The target is a transcription elongation factor GreA/GreB C-terminal domain-containing protein from an unclassified Asticcacaulis.

Target sequence: MHTPAPLLLTPRDHHALEHLVRTGADQDDALARALARKLSQVRIVSPDTMPADIVTLDTRLAFEIDGLHVHERTLVLPQDYVPDGRCISVAALRGLALLGLKAGQSAAVSHGGRIERLRLMDVLYQPEAERHIPQPACGRAANDG

Starting minibinder: MSEIEKLFLEMFELYEELLNLDPKVEFDPYELDFLDHASFMAKVQKKQVKKNENKDLSEEEKKELIKEKKEKLKNLRKMLKKIIKKQKKKQ

Predicted structure:
Amino acid sequence: MHTPAPLLLTPRDHHALEHLVRTGADQDDALARALARKLSQVRIVSPDTMPADIVTLDTRLAFEIDGLHVHERTLVLPQDYVPDGRCISVAALRGLALLGLKAGQSAAVSHGGRIERLRLMDVLYQPEAERHIPQPACGRAANDG
Amino acid sequence: MSEIEKLFLEMFELYEELLNLDPKVEFDPYELDFLDHASFMAKVQKKQVKKNENKDLSEEEKKELIKEKKEKLKNLRKMLKKIIKKQKKKQ
């Protein structure tokens, strides 16, 4: 039997997910159960030691669904979600499944009775890694709020 | 409520109606991520939304309703894309 891999979160991201659980109200849907399961596996890591190839909140990532087409999304909190095709919410089952994956890892998601396998192909921009490396096109440099 | 937020709620309502008619209905994979988010936001806002089931419909009537609602969902998605495009024209 294998021990599940820990979910590495910064203290800020951990706090944000706990708030998401509290504001989500019902505890009996698939998202609430998946959140609770992931939070039970959390290991807190400082932003300075977060591995650069781990999906954190506000990470720009590339992933495949069932080995098909590469999708590029920024993983965001629900309050930051914009429906422009560039974001995926952590409150979406796929978004939650991608959180904490390392490049090359896979996760399974159940949607409508179908099982999908997500494979993280690449971490294109991670806020923790970019704290000391400016990004010219997006991220903190564009609208640091 | 913003125009985008109103569209989210309309699409969420259609999504729920489609699942009530046929839990095995298929959606565009990109639409599922969007609709998961909309479902979460609706639950946070309302806490309890009671559904009115269409249990007196024949299988033929259900099939026609599913087709009609899927078409409406496609039109709402197109409208949402146009609104997002307008917001980006400032750039």

All structures and effects on binding here are computed, with a model scoring each interface, and none is measured.

Problem: The model cannot place the starting binder reliably, so Tyr30, in its second helix, has no known partners. What does removing the hydroxyl with p.Tyr30Phe do?

Solution: The variant is level with the start by the score, and its placement is just as uncertain. The starting design remains the incumbent, the best so far.

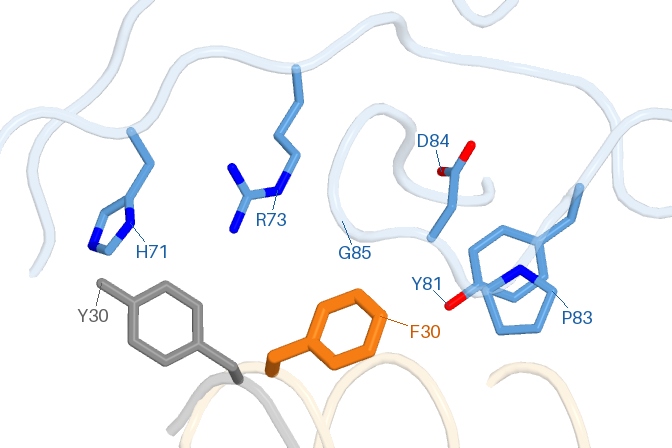
The p.Tyr30Phe site, with the old side chain in gray, the new one in orange and target residues, including Pro83, Asp84 and Gly85, in blue. Throughout, dashed lines are the polar contacts of just the one model drawn; the text counts only contacts that most of the models share.

Problem: Binder Asp56 lies in a loop and Glu71 in the third helix, neither with known contacts. How does the pair p.Asp56Gly and p.Glu71Arg fare?

Solution: It is superior by the score and becomes the incumbent, now with a defined docking position. Neither new residue touches the target consistently. Loop flexibility or the more positive charge may help, but the two mutations cannot be separated.

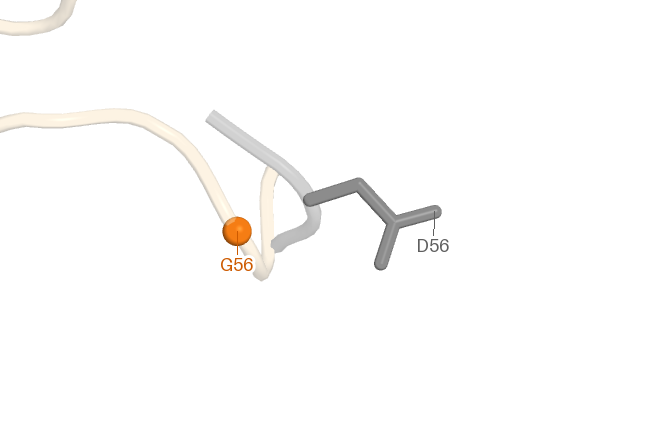
The p.Asp56Gly site, with no target residue near enough to draw.

Problem: Binder Tyr30 now hydrogen-bonds to the backbone of target Pro83 and rests on Gly85. Binder Asp36, also in the second helix, touches target Ala92 and hydrogen-bonds to His111 and the Leu93 backbone. What follows from p.Tyr30Phe with p.Asp36Phe?

Solution: The score finds the variant far inferior, and the docking becomes unreliable. Phenylalanine side chains cannot make those hydrogen bonds, a plausible cause, though either mutation could dominate.

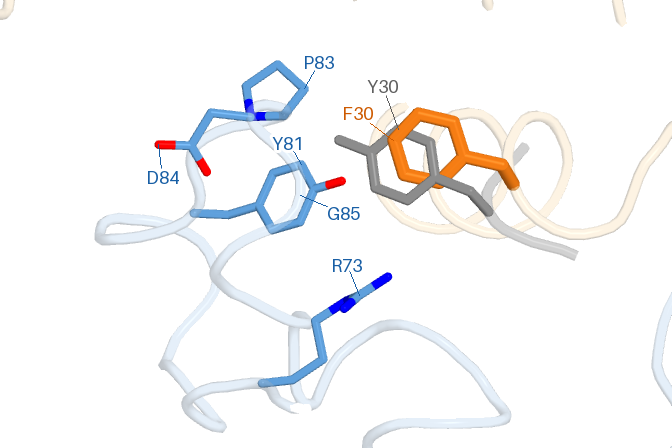
The p.Tyr30Phe site beside target Arg73, Pro83 and Gly85.

Problem: Binder Asn75, in the third helix, has no lasting contact with the target. Does the extra methylene of p.Asn75Gln matter?

Solution: By the score this variant is inferior, and the model no longer settles on a placement. The contacts offer no explanation.

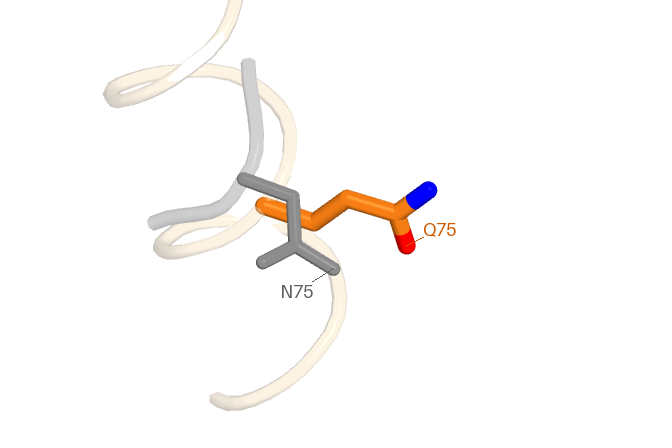
The p.Asn75Gln site, with no target residue in drawing range.

Problem: Binder Ile84, in the third helix, lies against Val82 and Pro83 of a target loop. What happens with the larger side chain of p.Ile84Trp?

Solution: The variant is inferior by the score. Trp84 touches target Val82 and Asp84 but not Pro83. Elsewhere, binder Lys43 gains target Gln27 while binder Phe40 loses target Gly24. The bulky indole may fit this loop less well and nudge the whole binder.

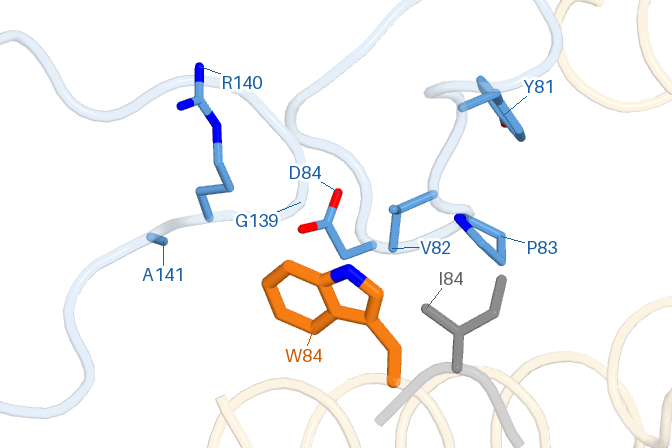
The p.Ile84Trp site near target Val82, Pro83 and Asp84.

Problem: Binder Lys24 sits in a loop without a regular target partner. How does an aromatic ring, p.Lys24Tyr, do there?

Solution: It proves inferior by the score, with no dependable docking. No direct contact is at stake, so any effect of the lost charge or altered loop is conjecture.

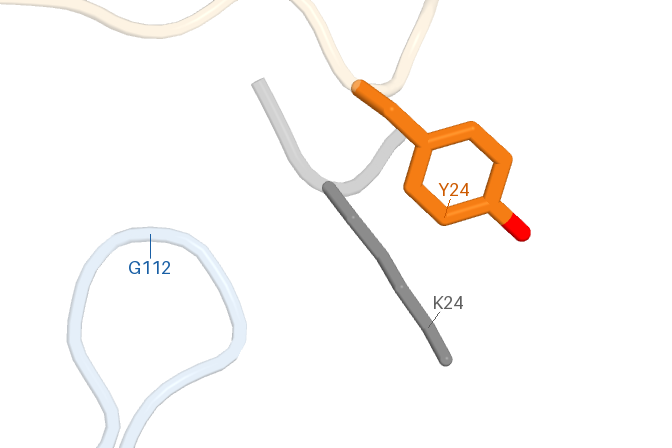
The p.Lys24Tyr site near target Gly112.

Problem: Binder Tyr30 engages target Pro83 and Gly85, while the binder's last residue, Gln91, stays clear of the target. What comes of p.Tyr30Val with p.Gln91Lys?

Solution: The pair is inferior by the score and leaves the placement in doubt. Valine lacks both the ring and the hydroxyl, making it the likelier cause, but its effect is not isolated.

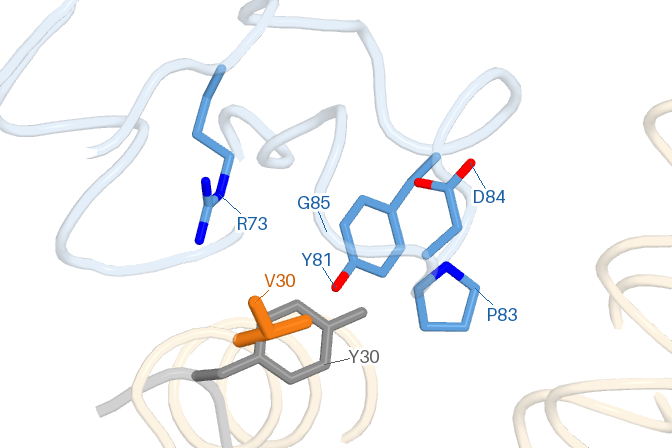
The p.Tyr30Val site with target Tyr81, Pro83 and Gly85.

Problem: From the binder's second helix, Phe40 reaches target Leu20, Gly24, Leu31, Pro78 and Ala91. What is the effect of p.Phe40Gly?

Solution: This variant is far inferior by the score, and the model cannot dock it with any certainty. Glycine presumably leaves this hydrophobic patch uncovered, and it may also loosen the helix.

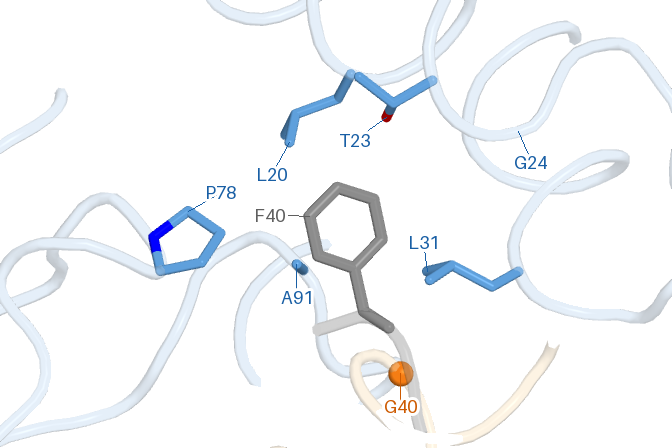
The p.Phe40Gly site among target Leu20, Leu31, Pro78 and Ala91.

Problem: The backbone of binder Pro29, early in the second helix, hydrogen-bonds to target Arg94, and binder Leu80, in the third helix, meets target Pro83. How do p.Pro29Met and p.Leu80Phe perform together?

Solution: They are far inferior by the score, with no clear placement. Losing proline's rigidity or crowding position 80 with a ring could each contribute.

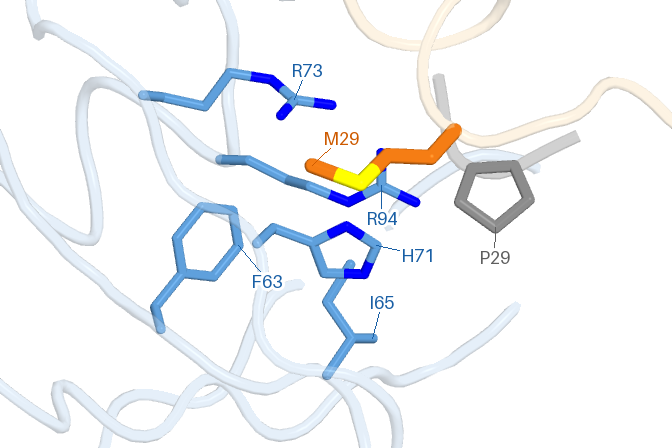
The p.Pro29Met site facing target Ile65, His71 and Arg94.

Problem: Binder Leu80 offers a nonpolar surface to target Pro83. What does the polar replacement p.Leu80Gln do on its own?

Solution: The score rates it inferior, and the docking turns uncertain. An amide is probably a poorer partner for the proline ring, and may pack less well within the binder.

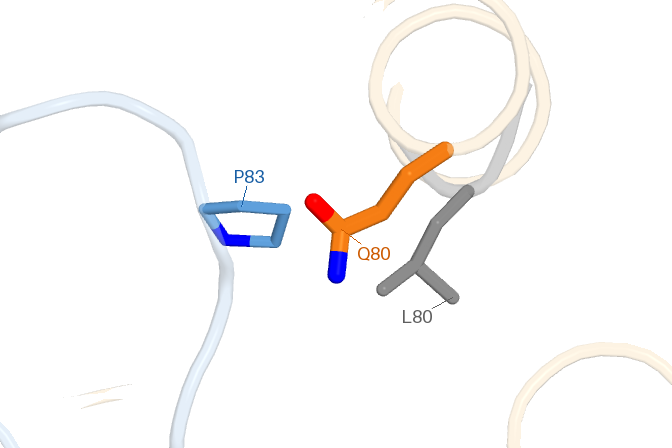
The p.Leu80Gln site near target Pro83, overlaid on the incumbent's pose.

Problem: Binder Met11, in the first helix, makes no consistent contact with the target. What does trimming it with p.Met11Ala do?

Solution: The variant is far superior by the score and becomes the incumbent. Ala11 also stays off the target, but binder Lys43, Arg77 and Lys81 gain contacts with target Gln27, Pro83 and Asp84, respectively. The smaller side chain may let the binder's helices settle into an arrangement that better matches the target.

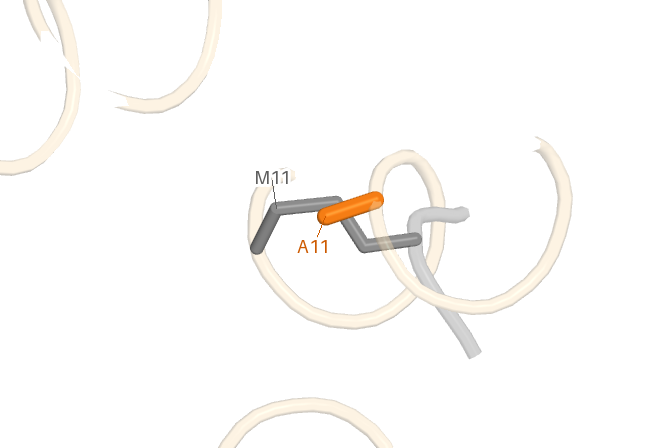
The p.Met11Ala site, with no target residue close enough to show.

Problem: Binder Asp36 touches target Ala92 and hydrogen-bonds to His111 and the Leu93 backbone. How does p.Asp36Phe fare alone?

Solution: By the score it is inferior. The ring touches all three target residues but makes neither hydrogen bond. Among nearby shifts, binder Leu32 moves from target His111 to Arg94, and binder Asp33 trades target Arg94 for a salt bridge with Arg73. Nonpolar contact apparently cannot replace the polar bonds here.

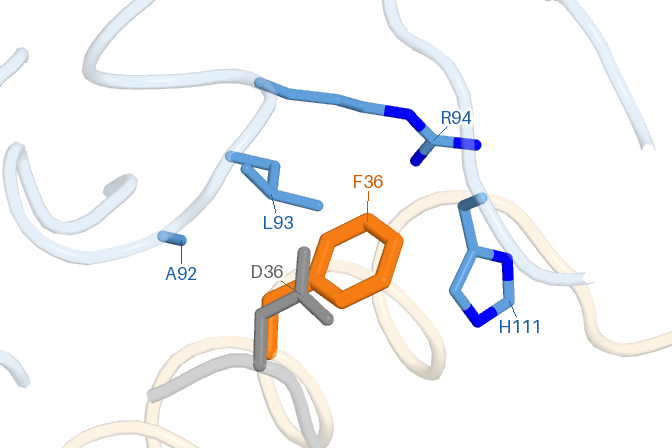
The p.Asp36Phe site beside target Ala92, Leu93 and His111.

Problem: Binder Lys81, in the third helix, rests against target Pro83 and Asp84. What changes with p.Lys81Arg?

Solution: The two designs are comparable by the score, so lysine stays. Arg81 keeps both partners, suggesting that either long, positive side chain suits the site. Added contacts elsewhere, including a hydrogen bond from binder Lys88 to the backbone of target Asp80, bring no net predicted gain.

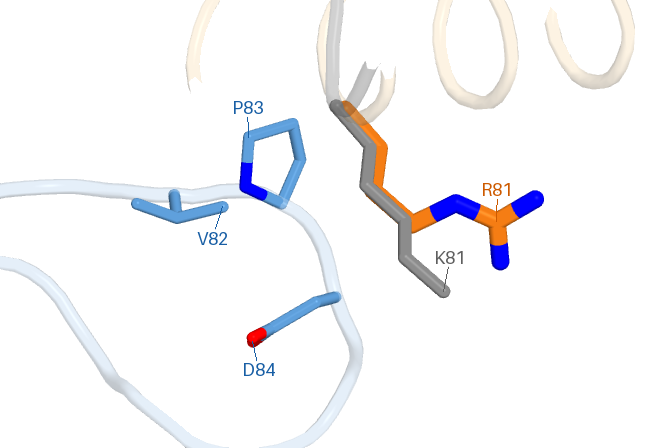
The p.Lys81Arg site with target Val82, Pro83 and Asp84.

Problem: In the incumbent, binder Pro29 lies on target strand residues Ile65 and His71, and its backbone hydrogen-bonds to target Arg94. What is the result of p.Pro29Ser?

Solution: The variant comes out inferior by the score. Ser29 keeps the backbone bond and adds hydrogen bonds to target Arg73 and Arg94, but gives up Ile65 and His71. Binder His37 also loses a hydrogen bond to target Ser89. Proline's compact, rigid ring seems worth more than the added polar bonds.

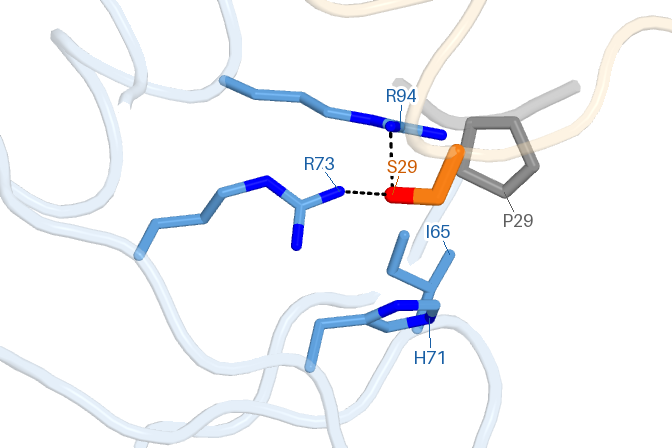
The p.Pro29Ser site among target Ile65, His71, Arg73 and Arg94.

Problem: Binder Phe8, in the first helix, touches target Tyr81. Binder Lys43, in the second, touches target Gly24 and Gln27 and forms a salt bridge with Asp29. What do p.Phe8Gln and p.Lys43Gln do together?

Solution: The score marks them far inferior, and no reliable placement remains. An aromatic side chain and a charge pair disappear at once, so neither loss can be singled out.

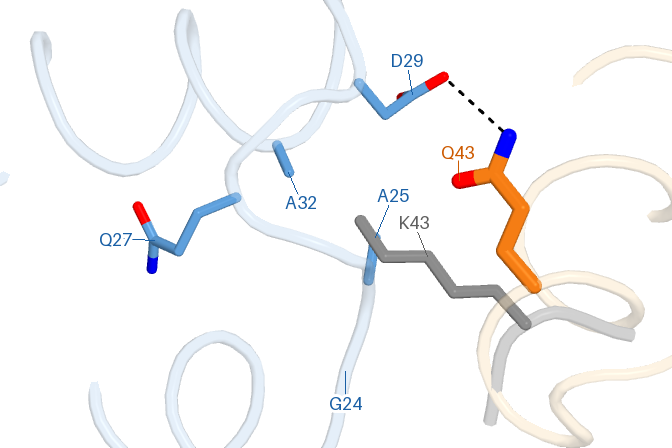
The p.Lys43Gln site near target Gly24, Gln27 and Asp29.

Problem: Binder Leu80 now only grazes target Pro83. How does the shorter, still nonpolar p.Leu80Val compare?

Solution: It is far inferior by the score. Val80 does contact target Pro83, and binder Asp33 pairs with target Arg73, while binder Phe8 loses target Tyr81. These shifts hardly explain so large a drop. Since glutamine also does poorly here, leucine's shape and helix preference may support the binder's own fold.

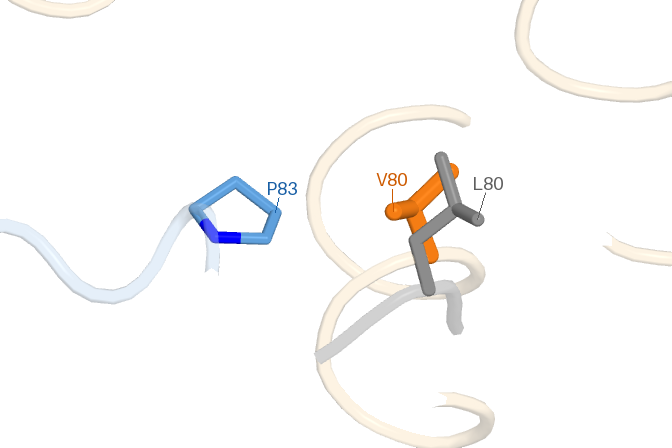
The p.Leu80Val site beside target Pro83.

Problem: Binder Leu32, in the second helix, leans on target His111. What happens when p.Leu32Asp puts a negative charge there?

Solution: The variant is superior by the score and takes over as incumbent. Asp32 keeps target His111 and forms a salt bridge with Arg94, the likely source of the gain. Binder Asp33 switches from target Arg94 to Arg73, binder Phe34 gains a backbone hydrogen bond to target Tyr81, and binder Lys43 adds contact with target Asp29. Binder Phe8 leaves target Tyr81, and binder Pro29 loses its bond to target Arg94.

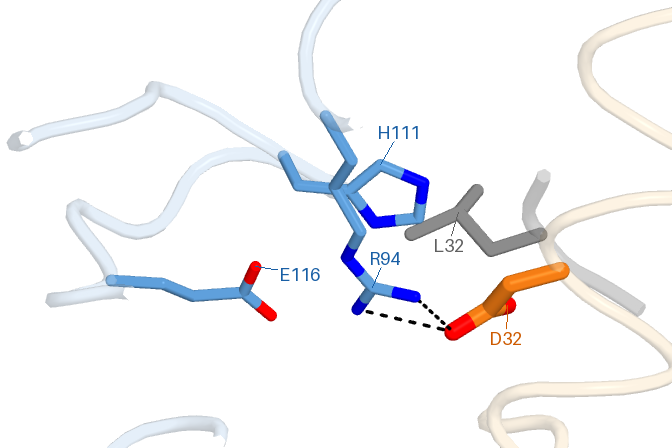
The p.Leu32Asp site with target Arg94, His111 and Glu116.

Problem: Binder Arg71, in the third helix, has no persistent target partner. Does p.Arg71Lys make a difference?

Solution: The score shows little difference, and arginine is retained. Lys71 likewise stays off the target, though binder Lys43 picks up target Gln27. With charge preserved away from the interface, the choice of side chain appears unimportant.

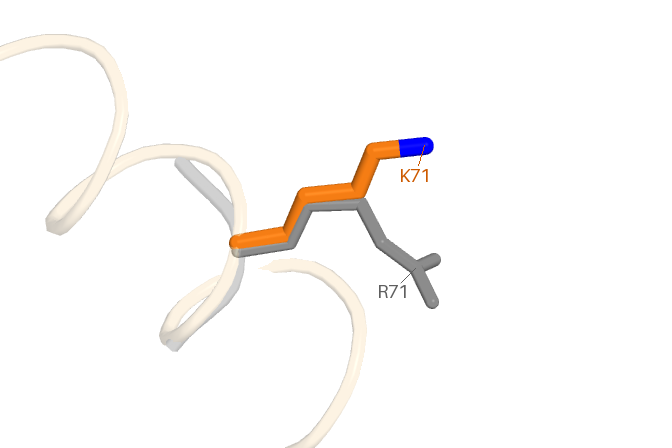
The p.Arg71Lys site, with no target residue near enough to appear.

Problem: Neither binder Asp28, in the loop before the second helix, nor Asn75 holds a contact with the target. How does p.Asp28Ser with p.Asn75Gln fare?

Solution: The variant is on a par with the incumbent by the score and is not adopted. Both new residues remain out of contact, while binder Phe8 regains target Tyr81. The earlier penalty for p.Asn75Gln is not seen, perhaps because the background differs or Ser28 offsets it.

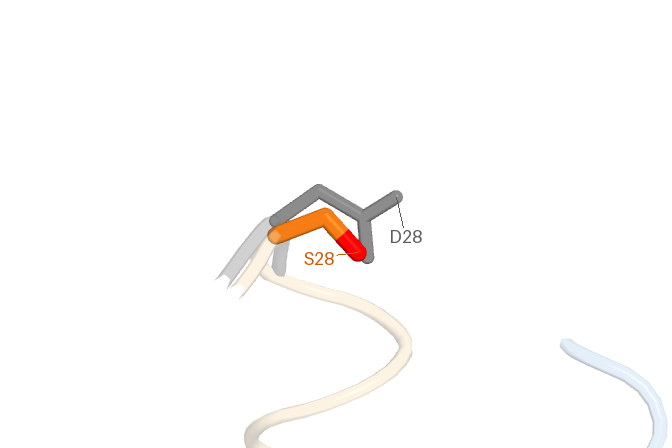
The p.Asp28Ser site, with no target residue within drawing distance.

The best design overall carries p.Met11Ala, p.Leu32Asp, p.Asp56Gly and p.Glu71Arg. It is far superior to the start by the score, and the model is confident of its interface.

Final sequence: MSEIEKLFLEAFELYEELLNLDPKVEFDPYEDDFLDHASFMAKVQKKQVKKNENKGLSEEEKKELIKEKKRKLKNLRKMLKKIIKKQKKKQ

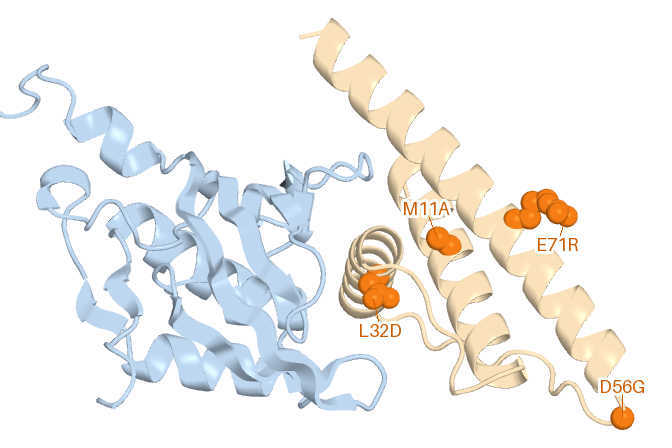
The final complex, with the target in pale blue, the binder in pale orange and side chains that differ from the start as orange spheres.

For this target, the predictions favor a second helix that sets a large hydrophobic side chain, Phe40, against target Leu20, Leu31, Pro78 and Ala91, with Pro29 on target Ile65 and His71. They favor acids toward the target's arginines: binder Asp32 with Arg94 and, though not tested directly, binder Asp33 with Arg73 and Glu26 with Arg114. Binder Asp36 supplies a hydrogen bond to target His111. In the other direction, binder Lys43, Lys46 and Lys85 pair with target Asp29, Asp26 and Asp84, although their individual worth is unknown.

Along the target loop from Tyr81 to Gly85, the modelled interface uses binder Tyr30, Phe34 and His37, with Ile84 and either lysine or arginine at 81. Within the binder, the predictions favor alanine over methionine at 11 and leucine at 80. They disfavor glycine at 40, phenylalanine at 36, serine at 29, tryptophan at 84, tyrosine at 24, and valine or glutamine at 80, even where the replacement adds contacts.